# Side-chain edits in a minibinder against a COMM domain-containing protein

The target was a COMM domain-containing protein from Cucujiformia, possibly a single domain of it.

Target sequence: MSDNIQWITLNNRLQQGIKFINDLNNKKYQLLLTHIITSETNEYFTDIELRKLEETLKLTPNDLQLLLQSLGYIYKQSSKVILKPTELQKQLETHLGLEQEKAEIFVKEWTLEAKKDLGNFEDRTRLDKVSWELDLQVGSDIGCQLVIPSAKIQLDLAKVNGTNLKENAILEMGEDELQQLYNTLEVIQLRLDNISKN

The starting binder had 76 residues in three helices: SNESIEELKKAIEFLKKLIEESDDEDEKKLLQKMVDLAEDIIKLLEAGMDPENIKEAKKNLAKLKKYIRIYYRLFN

The two are predicted to dock like this:
């Protein structure tokens, strides 16, 4: 309950799960994460697969279950929020305590799955898999450039060094408009739900 | 509800500006889908709140929320 991240609550169980995640070899972590993201069920693995994972990772059944549940939970909660890839990476590292390489791999897979979820761009999906990997390497630069009003505000604030707190508020103006849209949709949703109930 | 419709109209104008400023065809297509959905939601809200319009509005809301999340991941 001490973490201020609004999209996920960091409790003692999740802290322990993150410790197991950080102890993973990065290649095994990436394979495990990819399987969890693409799984259609909350169980993720068969009993045979779980036994192999316990041996390979040298974890007890309970510790493996906590690792898998923690990783799945982080992904599920992060899929419901509007965040930039760079901000998600920062929050994974600083608020959840995920190692830098673990957080980078997480954000890469999280972003790739969003391209697959888009659905209406099947031809685009083939091309974008290549662009996706290039964009992720340069993603923070491209993301900043695509929010032109924020980029202009950033340049103006670089000229005035004495207003750092106001700089942060001004840099969020373009994001505020999309957040306001999202909040408006939530209000409309609530009103429609109330009408349907009556 | 008139306030919600005005907020949606403001958001549509913002999204249209993003489309004009974009050099990325995939970004433009996603933003245009978001504009189309927002316009459909306004149309349904203005048409009245019978059960069929409410059901369709909820479907469009869900799609638009999903597209906003995707936009933040891919283009922001």
């Amino acid at each position: 309950m001490s973490d201020n991240i609004q999209w996920i609550t960091l409790n003692n169980r999740l802290q322990q799960g993150i410790k197991f995640i950080n102890d993973l070899n990065n290649k095994k972590y990436q394979l495990l994460l990819t399987h969890i993201i693409t799984s259609e069920t909350n169980e993720y693995f068969t009993d045979i697969e779980l036994r192999k994972l316990e041996e390979t990772l040298k974890l007890t059944p309970n510790d493996l279950q906590l690792l898998l549940q923690s990783l799945g939970y982080i992904y599920k909660q992060s899929s419901k929020v509007i965040l930039k890839p760079t901000e998600l990476q920062k929050q994974l590292e600083t608020h959840l305590g995920l190692e830098q390489e673990k957080a980078e791999i997480f954000v890469k897979e999280w972003t790739l799955e969003a391209k697959k979820d888009l659905g209406n761009f099947e031809d685009r999906t083939r091309l974008d898999k290549v662009s996706w990997e290039l964009d992720l390497q340069v993603g923070s630069d491209i993301g900043c450039q695509l929010v032109i009003p924020s980029a202009k505000i950033q340049l103006d604030l670089a000229k005035v060094n004495g207003t750092n707190l106001k700089e942060n508020a001004i840099l969020e103006m373009g994001e505020d408009e999309l957040q306001q849209l999202y909040n408006t949709l939530e209000v409309i949703q609530l009103r429609l739900d109330n009408i349907s109930k009556n | 509800s008139n306030e919600s419709i005005e907020e949606l109209k403001k958001a549509i104008e913002f999204l249209k500006k993003l489309i004009e400023e974009s050099d990325d065809e995939d970004e433009k297509k996603l933003l245009q889908k978001m504009v189309d959905l927002a316009e459909d939601i306004i149309k349904l809200l203005e048409a009245g709140m019978d059960p069929e319009n409410i059901k369709e509005a909820k479907k469009n809301l869900a799609k638009l929320k999903k597209y906003i999340r995707i936009y933040y991941r891919l283009f922001n």

The site comprised a helical face from Glu175 to Ser196, the Ser79 to Lys84 segment, and a patch from Trp110 to Phe121. Below, residues numbered up to 76 are the binder's, and higher numbers are the target's. All structures and effects on binding were computed by a predictive model, not measured. Each design was compared with the baseline, the best design up to that point.

## Glu21 to Leu, Leu74 to Val

With Leu21 and Val74 in place, the binder was predicted to bind about as well as the baseline. In helix 3, the smaller Val74 kept leucine's packing on Ala114 and Lys115. Leu21, in helix 1, only grazed Ile170. The pose shifted, and neither edit was kept.

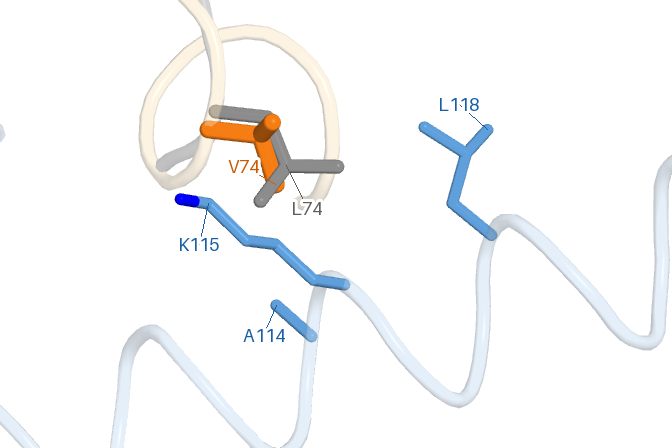
Leu74 to Val near Ala114, Lys115 and Leu118, with the old side chain gray, the new one orange and target residues blue. These views use one predicted model apiece and draw its polar contacts as dashes; the text goes by what most predictions agree on, which may be fewer bonds.

## Asp26 to Asn, Tyr72 to Asn, Leu74 to Thr

When these edits were introduced, the modelled complex was about as tight as before, and the baseline stood. Tyr72 had packed on Ile82, Leu83, Lys84 and Leu178. Asn72 packed only on Ile82 but hydrogen-bonded to the Leu83 backbone, perhaps compensating. Thr74 retained Lys115, and position 26 stayed off the target.

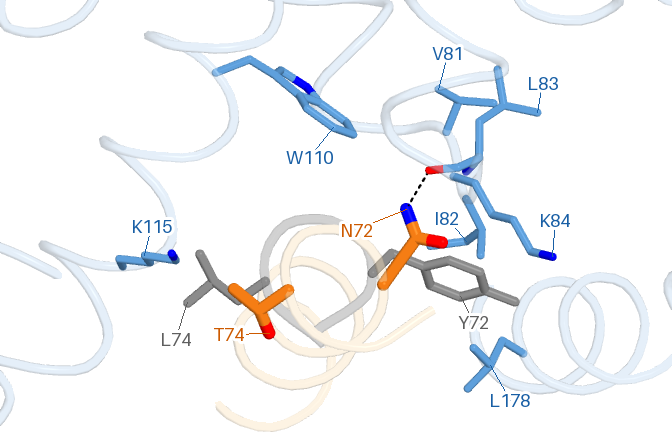
Tyr72 to Asn and Leu74 to Thr near Ile82, Leu83, Lys84 and Lys115.

## Met49 to Thr, Lys58 to Glu

For the binder carrying Thr49 and Glu58, predicted association was on par with the baseline, which was retained. Glu58 replaced a salt bridge to Asp193 with like charges and lost a hydrogen bond to Ser196. The loop residue Thr49 kept Ile195 but lost Leu192. These interactions apparently contributed little.

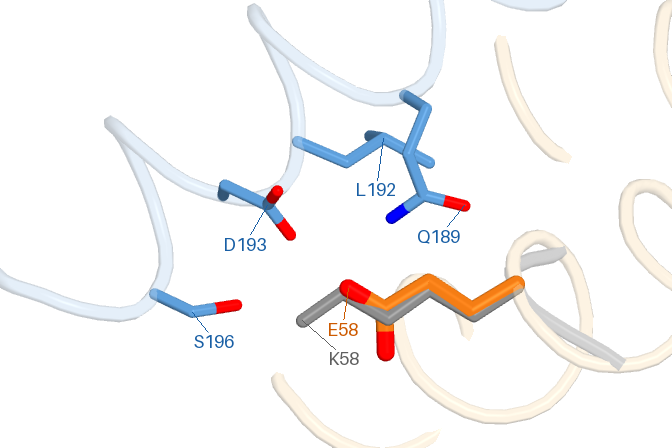
Lys58 to Glu near Leu192, Asp193 and Ser196.

## Phe14 to Val, Ile68 to Phe

In the presence of Val14 and Phe68, computed binding appeared essentially unaffected, and neither was adopted. The larger Phe68 added Leu178 to its contacts with Ile82, Leu181 and Tyr182, while Val14 exchanged Leu178 for Leu181. The shifted pose gained salt bridges to Arg191 but lost packing elsewhere, possibly an even trade.

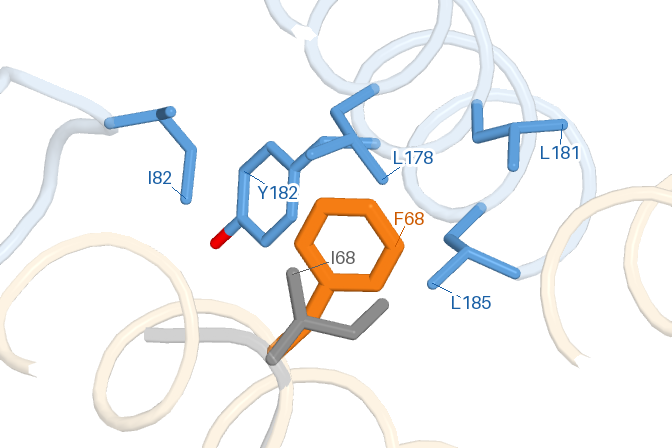
Ile68 to Phe among Ile82, Leu178, Leu181 and Tyr182.

## Asp26 to Ala, Tyr72 to Trp

Ala26 and Trp72 left the predicted hold on the target looser and were discarded. No reliable pose emerged. Asp26 had made no stable contact, so tryptophan may have been too bulky for tyrosine's place between Ile82 and Leu178, although the edits were not separated.

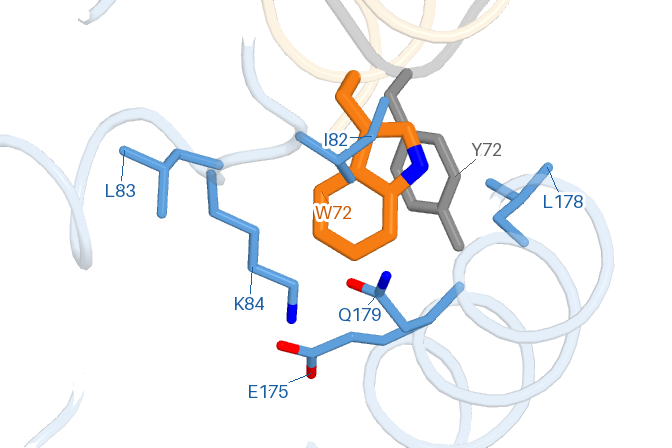
Tyr72 to Trp near Ile82, Lys84, Glu175 and Leu178.

## Leu61 to Pro, Phe75 to Met

With Pro61 and Met75 in place, the binder was predicted to bind far worse, and the baseline stood. The model could not place it confidently. Leu61 had packed on Leu185, Ile188 and Gln189, whereas Phe75 had no stable partner. Proline probably both removed that packing and distorted helix 3.

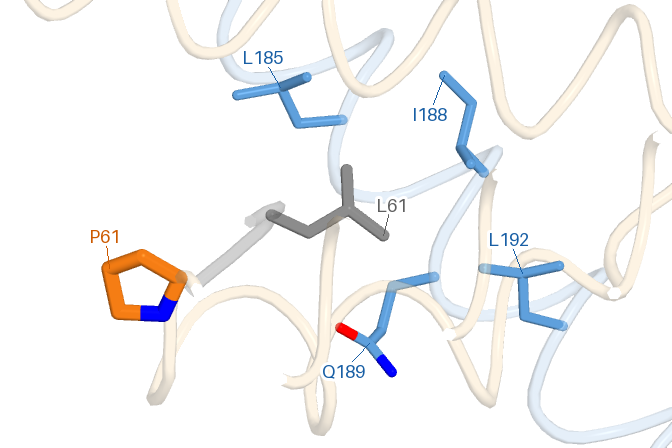
Leu61 to Pro, overlaid on the earlier pose, near Leu185, Ile188 and Gln189.

## Lys29 to Asn, Arg73 to Glu

When Asn29 and Glu73 were introduced, the modelled complex was weaker, its pose was uncertain, and both were dropped. Arg73 had packed on Trp110 and Ala114 and hydrogen-bonded to the Ser79 and Trp110 backbones. Glutamate cannot donate such bonds, making it the likelier cause, since Lys29 had only brushed Phe121.

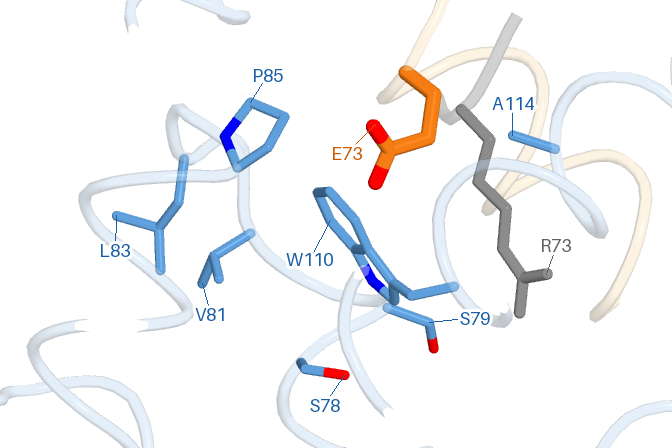
Arg73 to Glu near Ser79, Trp110 and Ala114.

## Leu15 to Met, Tyr71 to Val

For the binder carrying Met15 and Val71, predicted association was favored, and this design became the baseline. In helix 1, Leu15 had only skimmed Leu178 and Leu181, whereas Met15 packed on Met173 and Leu181. Val71 gave up most of tyrosine's contact with Leu178, which Ile68 picked up as the pose shifted. Flexible methionine and a smaller residue at 71 may together have let the nonpolar surfaces fit more closely.

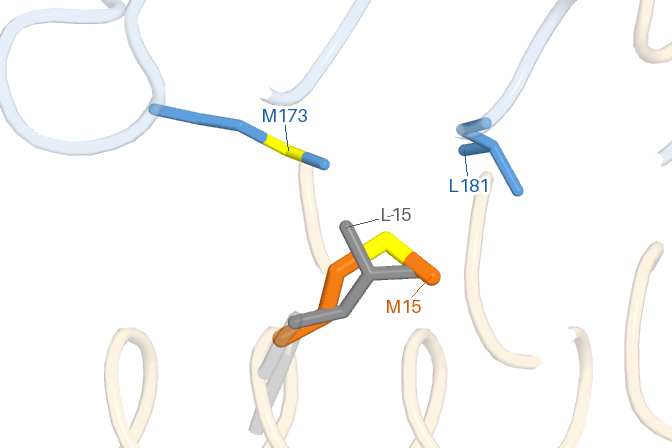
Leu15 to Met beside Met173 and Leu181.

## Phe14 to Ser, Ala57 to Gln, Tyr67 to Phe

In the presence of these edits, computed binding appeared greatly diminished, and none was kept. The pose was unresolved. Phe14 had packed on Glu177, Tyr67 had packed on Leu118 and Phe121, and Ala57 had grazed Leu192. Serine may have removed nonpolar support, or glutamine may have crowded a tight space.

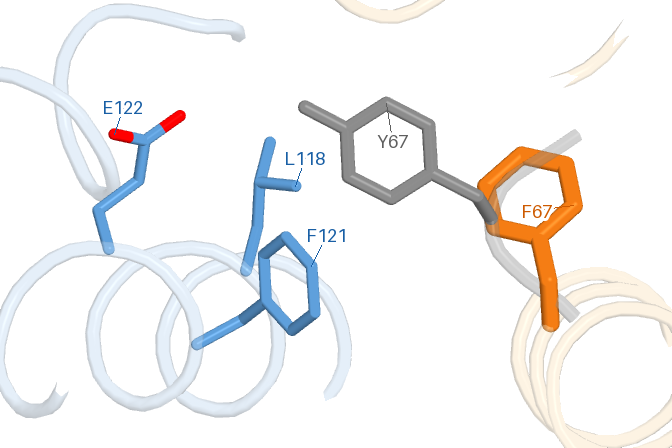
Tyr67 to Phe, overlaid on the earlier pose, near Leu118 and Phe121.

## Leu18 to Thr, Asp24 to Asn, Tyr67 to Phe

These edits left the predicted hold about as it was, and the baseline remained. Phe67 preserved the packing on Leu118 and Phe121, suggesting that the hydroxyl was dispensable and that the preceding loss came from Ser14, Gln57 or both. Position 18 traded Met173 for Glu172, and position 24 made no stable contact.

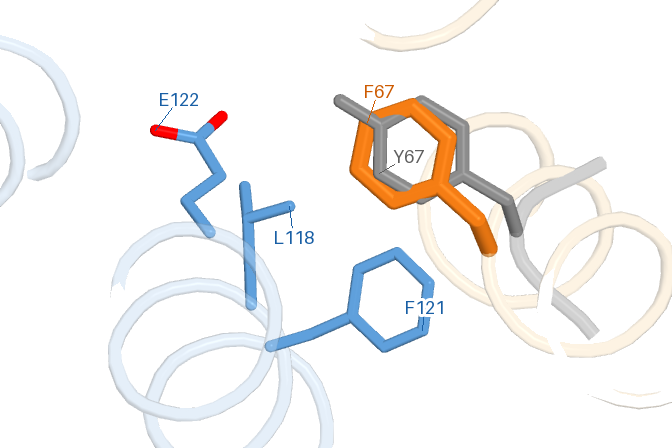
Tyr67 to Phe against Leu118 and Phe121.

## Leu30 to Phe, Arg73 to Phe

With Phe30 and Phe73 in place, the binder was predicted to bind far worse, and both were rejected. No dependable pose was found. Arg73 had lain against Trp110 and Ala114, and Leu30, in helix 2, had lightly touched Leu118. A rigid ring may have fitted poorly at either position.

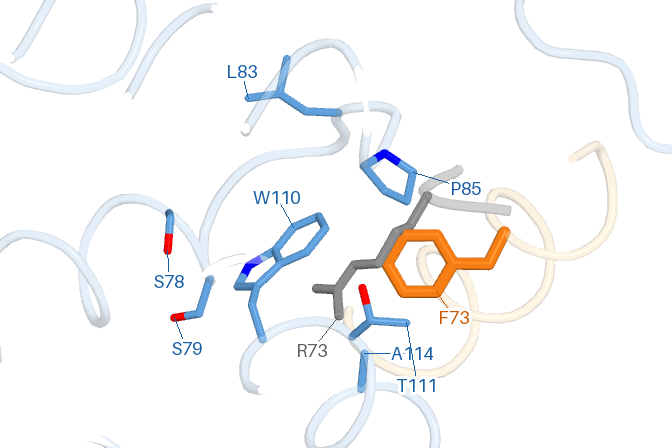
Arg73 to Phe near Trp110, Thr111 and Ala114.

## Leu8 to Phe, Leu61 to Phe

When Phe8 and Phe61 were introduced, the modelled complex was much weaker, with no trustworthy pose, and the baseline stood. Both leucines had packed on Leu185 and Ile188. Two larger rings probably overfilled this shared space, though either might have sufficed.

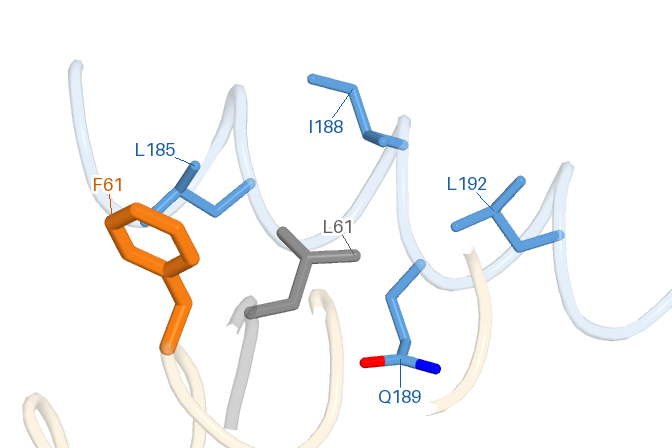
Leu61 to Phe, overlaid on the earlier pose, near Leu185 and Ile188.

## Lys65 to Glu, Leu74 to Asp, Phe75 to Met

For the binder carrying these edits, predicted association was strongly disfavored, and none was retained. Its placement was uncertain. Lys65 had formed a salt bridge with Glu186, which glutamate would be expected to repel. Asp74 put a charge where leucine had packed on Lys115, and Met75 removed a ring that now rested on Met173, Gly174 and Leu178. Any of these could have contributed.

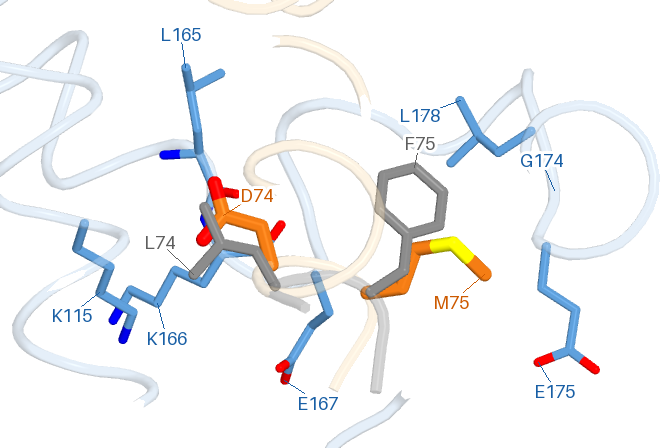
Phe75 to Met and Leu74 to Asp, overlaid on the earlier pose, near Lys115, Gly174 and Leu178.

## Lys29 to Arg, Asp40 to Asn, Asn60 to Tyr

In the presence of these edits, computed binding appeared enhanced, and all three entered the baseline. Lys29 had lacked a stable partner, but Arg29 formed a salt bridge with Glu122 and a hydrogen bond to the Asn164 backbone, despite the like charge of nearby Arg126. Asp24 and Asp26 gained bonds to the Ile170 and Lys166 backbones. Positions 40 and 60 stayed off the target, so arginine was the likeliest contributor, though it was not tested alone.

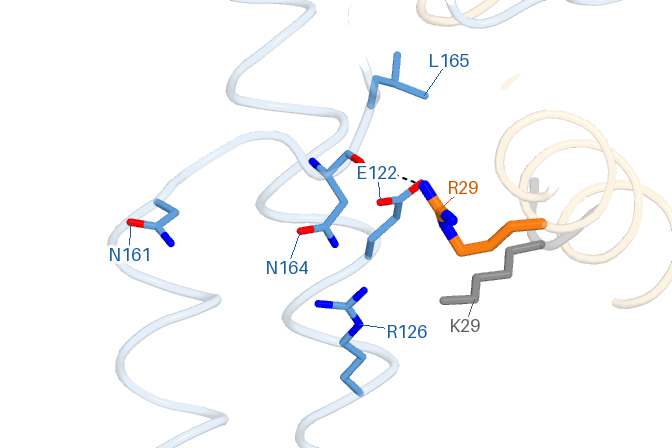
Lys29 to Arg near Glu122, Arg126 and Asn164.

## Leu64 to Ala, Tyr72 to Phe

Ala64 and Phe72 left the predicted hold tighter, and both were kept. Phe72 lost tyrosine's hydrogen bond to Glu175 but retained its packing from Ile82 to Lys84 and on Glu175 and Leu178. Ala64 largely withdrew from Leu185. Elsewhere, Ile70 gained Phe121 while several contacts lapsed, so the contacts did not clearly explain the gain.

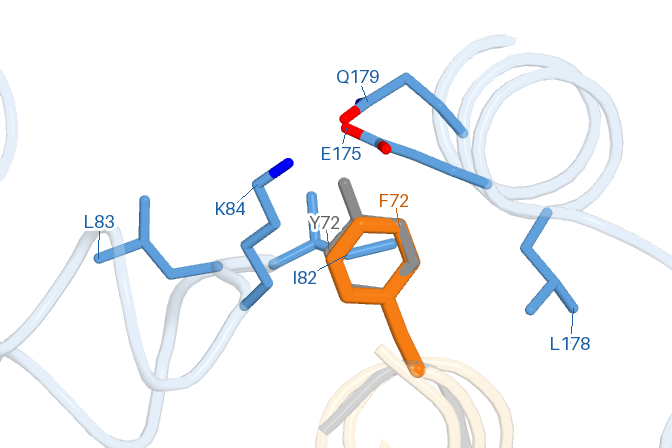
Tyr72 to Phe among Ile82, Leu83, Lys84, Glu175 and Leu178.

## The final design

This last design was the best overall, with a confidently modelled interface and predicted binding far better than at the start. It carried Met15, Arg29, Asn40, Tyr60, Ala64, Val71 and Phe72.

Final sequence: SNESIEELKKAIEFMKKLIEESDDEDEKRLLQKMVDLAENIIKLLEAGMDPENIKEAKKYLAKAKKYIRIVFRLFN

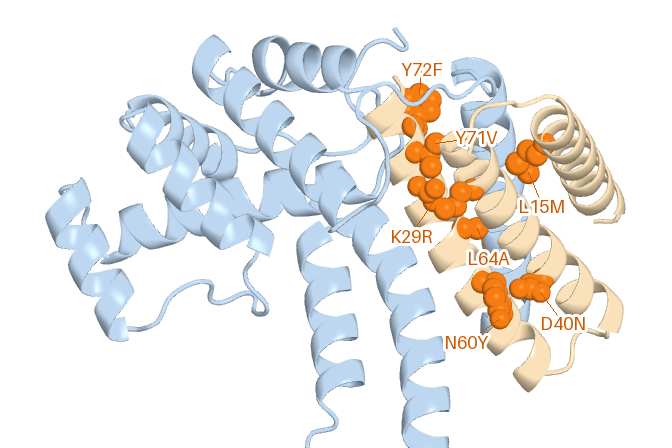
The final complex, with the target pale blue, the binder pale orange and the changed side chains as orange spheres.

## What the predictions favor

Helix 3 carried most of the interface, supported by helices 1 and 2. The predictions favored leucine at 8 and 61 against Leu185, methionine at 15 against Met173 and Leu181, and small residues at 64 and 71. Aromatic rings suited position 67 against Leu118 and Phe121, 72 between Ile82 and Leu178, and 75 against the loop from Leu165 to Leu171. Basic residues were favored at 29 beside Glu122, 65 beside Glu186 and 73 beside Trp110, whereas the charge at 58 appeared dispensable.

The predictions argued against proline within helix 3, larger rings at 8, 30, 61 or 72, replacement of Arg73, acidic residues at 65 or 74, and Ser14 combined with Gln57. Because every design combined edits, these preferences for individual positions remain inferences.